Client: The target is a cystatin-B-like protein from Boleophthalmus pectinirostris: MGASVTTPHEITPLQFADEEVKTMCYSVKGQVEQKTGQKYDTFEAKSFKTQDLDHGTSYFITVQVGANEHVDMYVIKELSGQLIVQGVQEFKEPQS

The starting design is a nanobody: QVQLVESGGGLVQAGDSLRLSCAASGRTSSFYNYGWFRQALGKEREFVAVITGFLDRTYYTDSVKGRFTISRDNAKNTVYLQMNSLKPEDTAVYYCARGNFKPYVKPGRASSYDYWGQGTQVTVSS

Numbering each chain sequentially, rather than by an antibody scheme, how does it sit?

Consultant: All the structures and binding outcomes here are computed, not measured. The binder covers two neighbouring patches of the target's strands. In CDR2, Phe54 and Leu55 rest on target Phe60, while Arg57 forms a salt bridge with target Asp72. CDR3 pairs its backbone with target Val88 and Glu90 through Pro103 and Val105. From CDR1, Phe31 meets target Phe60 and Tyr74, and Asn33 hydrogen-bonds to target Gln89.

Client: What does Y104T do in CDR3?

Consultant: Predicted binding is reduced. Tyr104 lies against target Thr36 and Val88 and hydrogen-bonds to Glu90. Threonine is probably too short to do the same, though this candidate cannot be placed reliably.

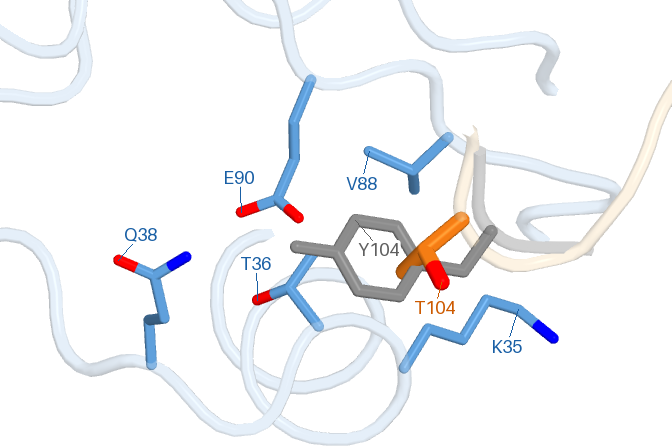
Y104T near target Thr36, Val88 and Glu90, with the old side chain gray, the new one orange and target residues blue. The close-ups each come from a single predicted structure, whose polar contacts are dashed; only those that persist from model to model count as bonds in the text.

Client: And L55K, in CDR2?

Consultant: It underperforms in silico. Leu55 touches target Lys49, Phe60 and Asp72. The lysine candidate's position is uncertain, but a positive charge may sit poorly between that ring and another lysine. The starting design remains the incumbent.

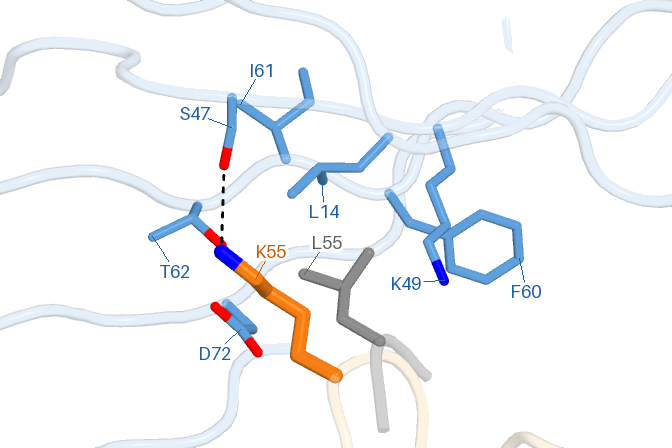
L55K beside target Lys49, Phe60 and Asp72.

Client: What about F54I, next door?

Consultant: Predicted binding is improved, making this the incumbent. Phe54 rests only on target Phe60. Ile54 keeps that contact, reaches target Ile11 and hydrogen-bonds through its backbone to Lys49. The smaller hydrophobic side chain may let the loop settle better, although binder Asp62 loses touch with target Pro94.

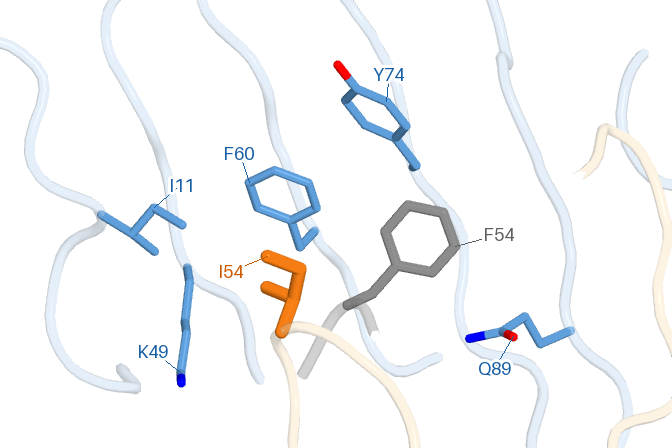
F54I with target Ile11, Lys49 and Phe60.

Client: How does Y104G fare?

Consultant: It underperforms heavily in silico. The incumbent's Tyr104 spans target Lys35 and Thr36 on the helix and Val88 and Glu90 on a strand. No trustworthy arrangement emerges for glycine, which removes that bridging side chain and may also loosen CDR3.

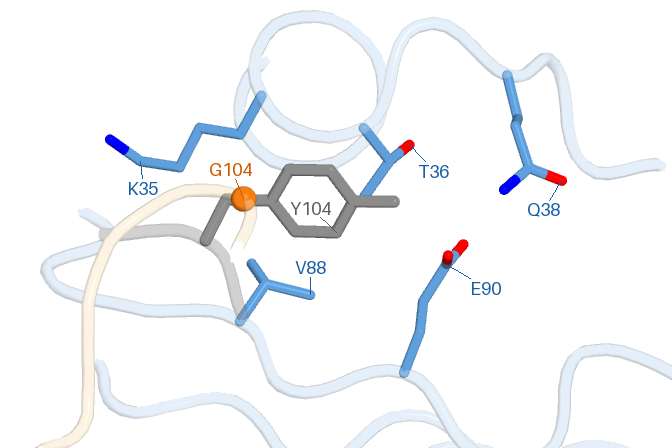
Y104G laid onto the incumbent's pose, near target Lys35, Thr36, Val88 and Glu90.

Client: What comes of R57N in CDR2?

Consultant: This candidate outperforms the incumbent in silico and replaces it. Arg57 lies against target Thr62, His70 and Asp72. Asparagine gives up the salt bridge but hydrogen-bonds to both Thr62 and Asp72. Binder Thr52 also gains a hydrogen bond to target Asp72, and Leu55 trades target Lys49 for Ile61. A short amide seems to suit this polar patch better than a long, charged side chain.

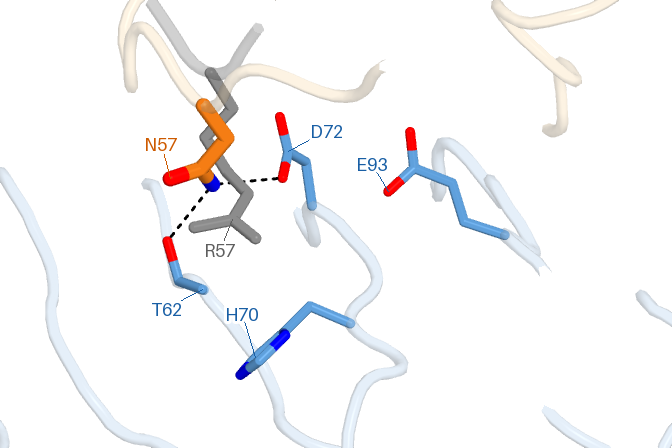
R57N facing target Thr62, His70 and Asp72.

Client: And K106G in CDR3?

Consultant: Predicted binding is essentially unchanged, so lysine stays. Both residues only graze target Glu90, suggesting that lysine contributes little. Binder Val105 loses its backbone bonds to target Val88 and Glu90, and the contacts don't explain why that costs so little.

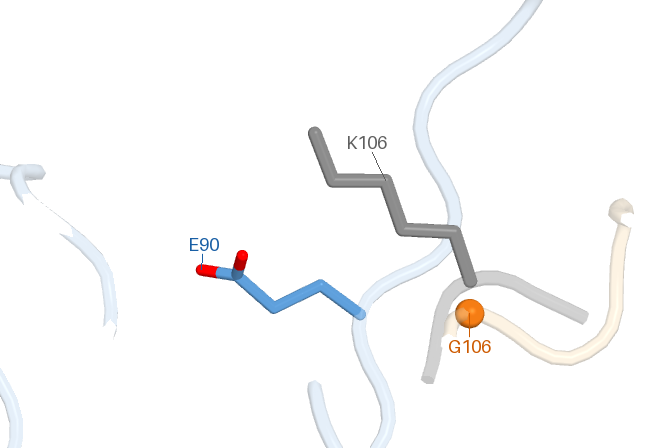
K106G near target Glu90.

Client: How about I54Y?

Consultant: It roughly ties in silico, and Ile54 is retained. Tyrosine preserves the contacts with target Ile11 and Phe60 and the backbone bond to Lys49. It adds target Tyr74, while binder Phe31 leaves Phe60. A ring is therefore tolerated, and what Phe54 lacks may be the Ile11 and Lys49 contacts.

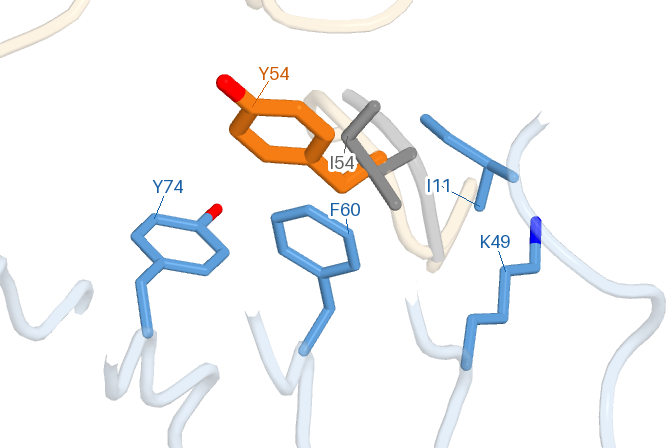
I54Y among target Ile11, Lys49, Phe60 and Tyr74.

Client: What happens with K106R?

Consultant: Predicted binding is improved, and the swap is carried forward. Where lysine brushes target Glu90, arginine forms a salt bridge with it, touches target Pro94 and hydrogen-bonds to the backbone of Lys92. The charge is the same, so its longer reach and broader hydrogen-bonding tip probably make the difference.

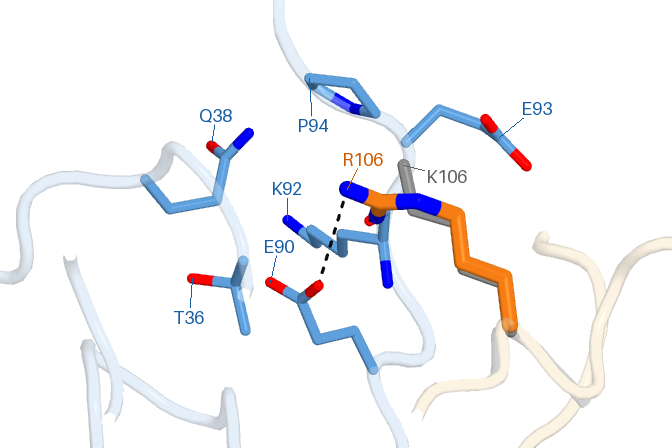
K106R with target Glu90, Lys92 and Pro94.

Client: And N57V?

Consultant: Predicted binding is sharply reduced. Valine touches target Phe91 but cannot replace asparagine's hydrogen bonds to Thr62 and Asp72, likely leaving those polar groups short of partners.

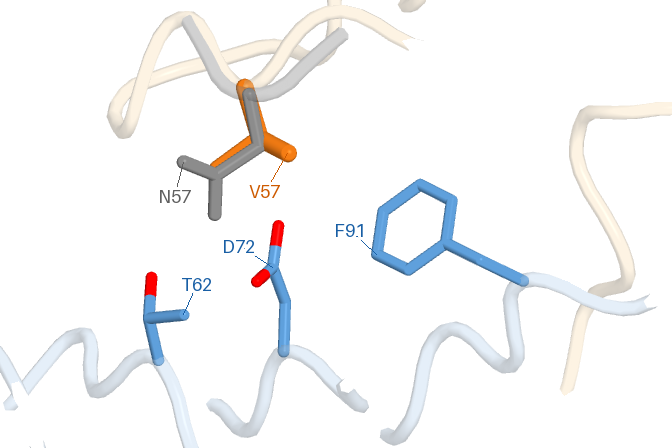
N57V near target Thr62, Asp72 and Phe91.

Client: What does L55T give?

Consultant: It underperforms by a wide margin in silico. The incumbent's Leu55 contacts target Phe60, Ile61 and Asp72. Threonine adds a hydrogen bond to Asp72 but loses Ile61, and binder Thr52 stops resting against Asp72. The new bond apparently cannot repay the lost hydrophobic bulk.

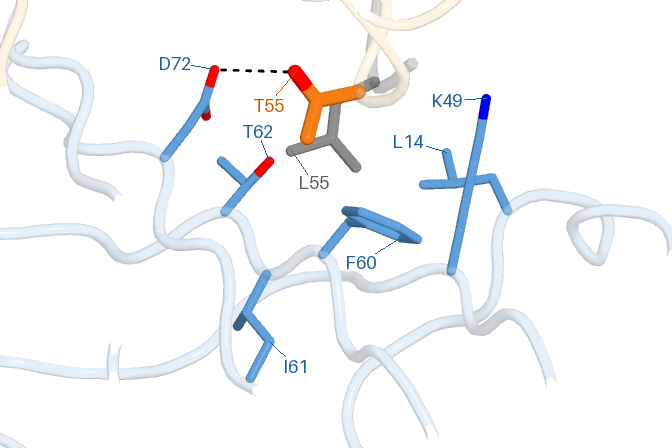
L55T beside target Phe60, Ile61 and Asp72.

Client: And L55V?

Consultant: Predicted binding is greatly reduced here too. Valine keeps target Phe60 and Asp72 but also misses Ile61. Since it is nonpolar, the short, branched shape it shares with threonine looks more at fault than polarity alone.

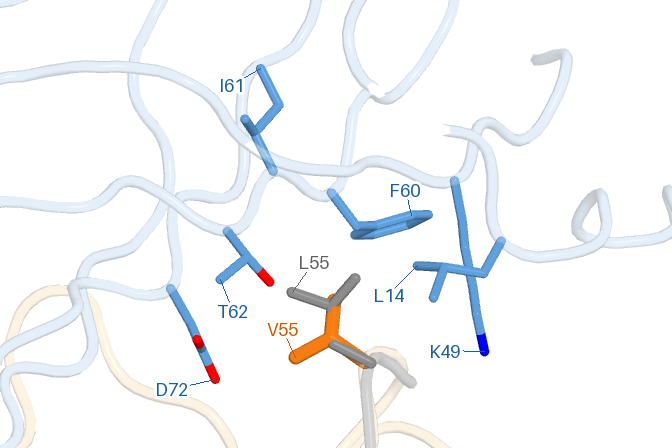
L55V with target Phe60, Ile61 and Asp72.

Client: How does N33I do in CDR1?

Consultant: The candidate underperforms severely in silico. Asn33 hydrogen-bonds to target Gln89, which isoleucine hardly reaches. The backbone bond to target Val88 also moves from binder Pro103 to Tyr104, so the amide may help position CDR3 as well.

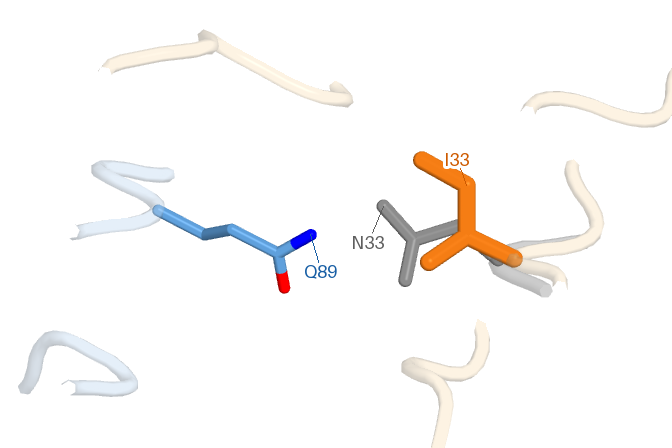
N33I opposite target Gln89.

Client: What about L55I?

Consultant: Predicted binding is reduced. Isoleucine retains target Phe60 and Asp72 but exchanges Ile61 for Tyr74, while binder Arg106 loses its packing against target Glu90 and Pro94. Matching leucine's size may explain the milder penalty than valine's, yet the branch position still seems to matter.

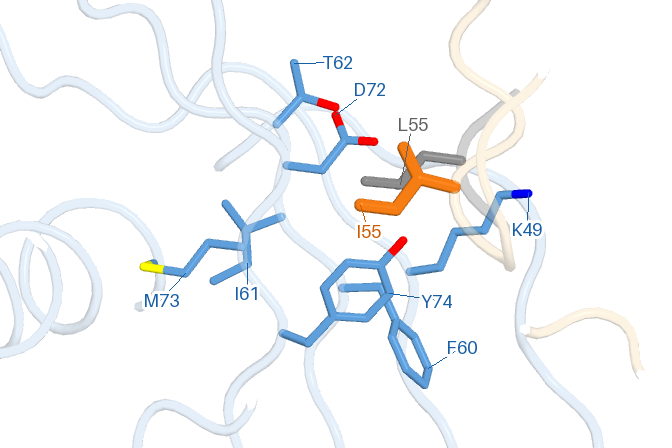
L55I among target Phe60, Ile61, Asp72 and Tyr74.

Client: And P103F in CDR3?

Consultant: It underperforms in silico. The backbone bond to target Val88 survives, but the phenyl ring gains no contact. Binder Tyr104 comes off Val88, and Arg106 loses its packing on target Glu90 and its bond to Lys92. Proline's stiffness may hold those neighbours in place.

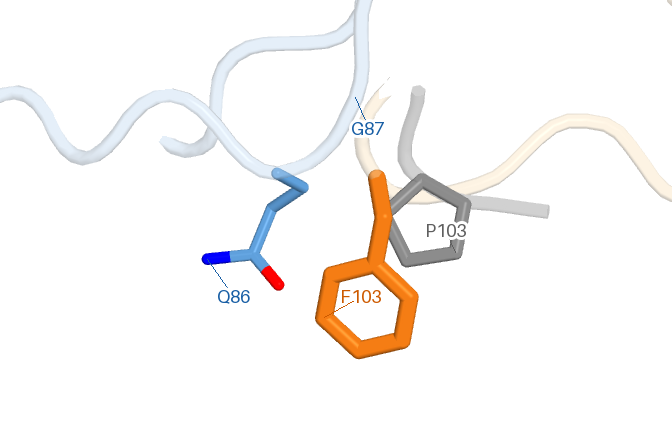
P103F near target Gln86 and Gly87.

Client: How does L55Y compare?

Consultant: Predicted binding is reduced, so leucine stays. Tyrosine keeps target Phe60, Ile61 and Asp72, adds Met73, and hydrogen-bonds to the backbones of Met73 and Tyr74. These contacts don't explain the decline, though fitting a large ring here could carry a cost.

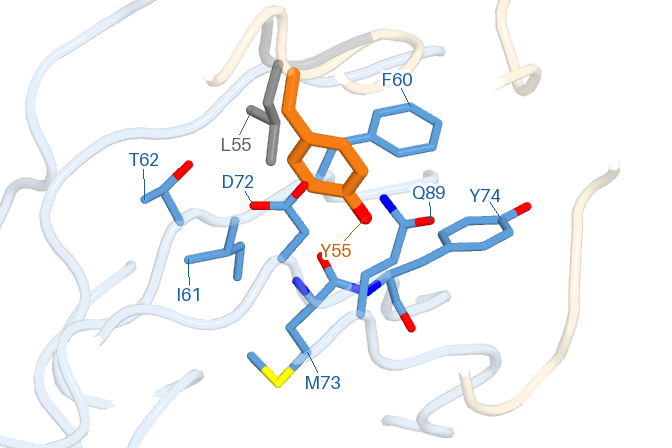
L55Y with target Phe60, Ile61, Met73 and Tyr74.

Client: What does P107L do in CDR3?

Consultant: It outperforms in silico and becomes the incumbent. Pro107 rests on target Gln89 and Phe91. Leucine keeps both and adds packing and a backbone-to-backbone hydrogen bond with Glu90. Unlike proline, it has a backbone NH to donate, which plausibly extends the strand pairing. Binder Phe47 also replaces Val50 and Thr52 against target Phe91.

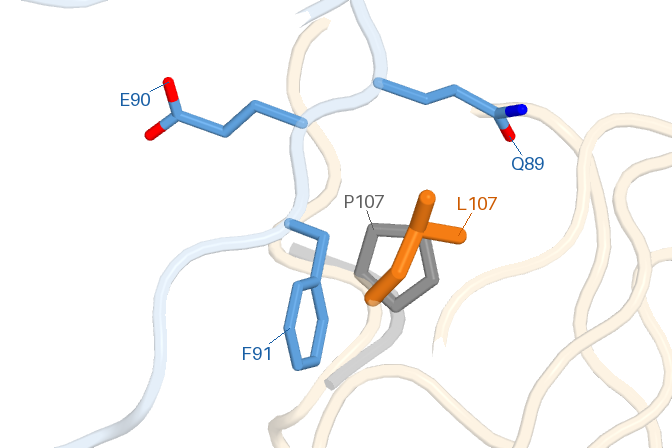
P107L along target Gln89, Glu90 and Phe91.

Client: Which design comes out best overall?

Consultant: The one carrying F54I, R57N, K106R and P107L, with a confidently modelled interface and greatly improved predicted binding over the start: QVQLVESGGGLVQAGDSLRLSCAASGRTSSFYNYGWFRQALGKEREFVAVITGILDNTYYTDSVKGRFTISRDNAKNTVYLQMNSLKPEDTAVYYCARGNFKPYVRLGRASSYDYWGQGTQVTVSS

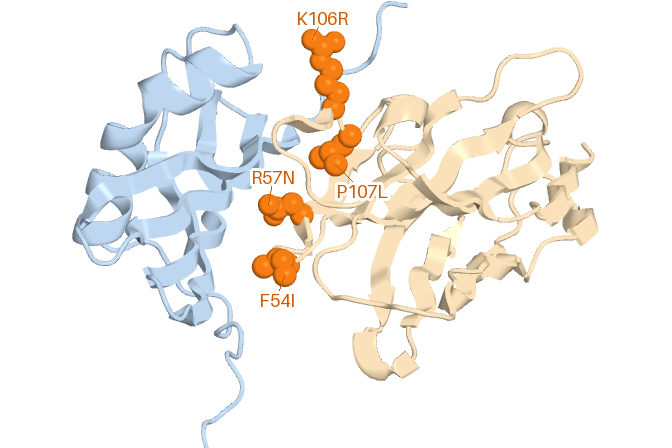
The final complex, with the target pale blue, the binder pale orange and side chains that differ from the start as orange spheres.

Client: So what does this target want from a binder?

Consultant: Around target Phe60, the predictions favor closely fitted hydrophobic side chains: leucine at binder position 55, and isoleucine or tyrosine at 54, reaching target Ile11. They favor short amides at 57, for target Thr62 and Asp72, and at 33, for target Gln89.

Along target Val88 to Phe91, they favor backbone pairing with CDR3, with proline at 103, tyrosine at 104 and leucine at 107. Arginine is preferred at 106, although its contacts are not evident in the final model, so its role is less certain.

They disfavor shrinking 104, putting phenylalanine at 103, making 33 or 57 hydrophobic, and every replacement tried for Leu55, even those that add hydrogen bonds.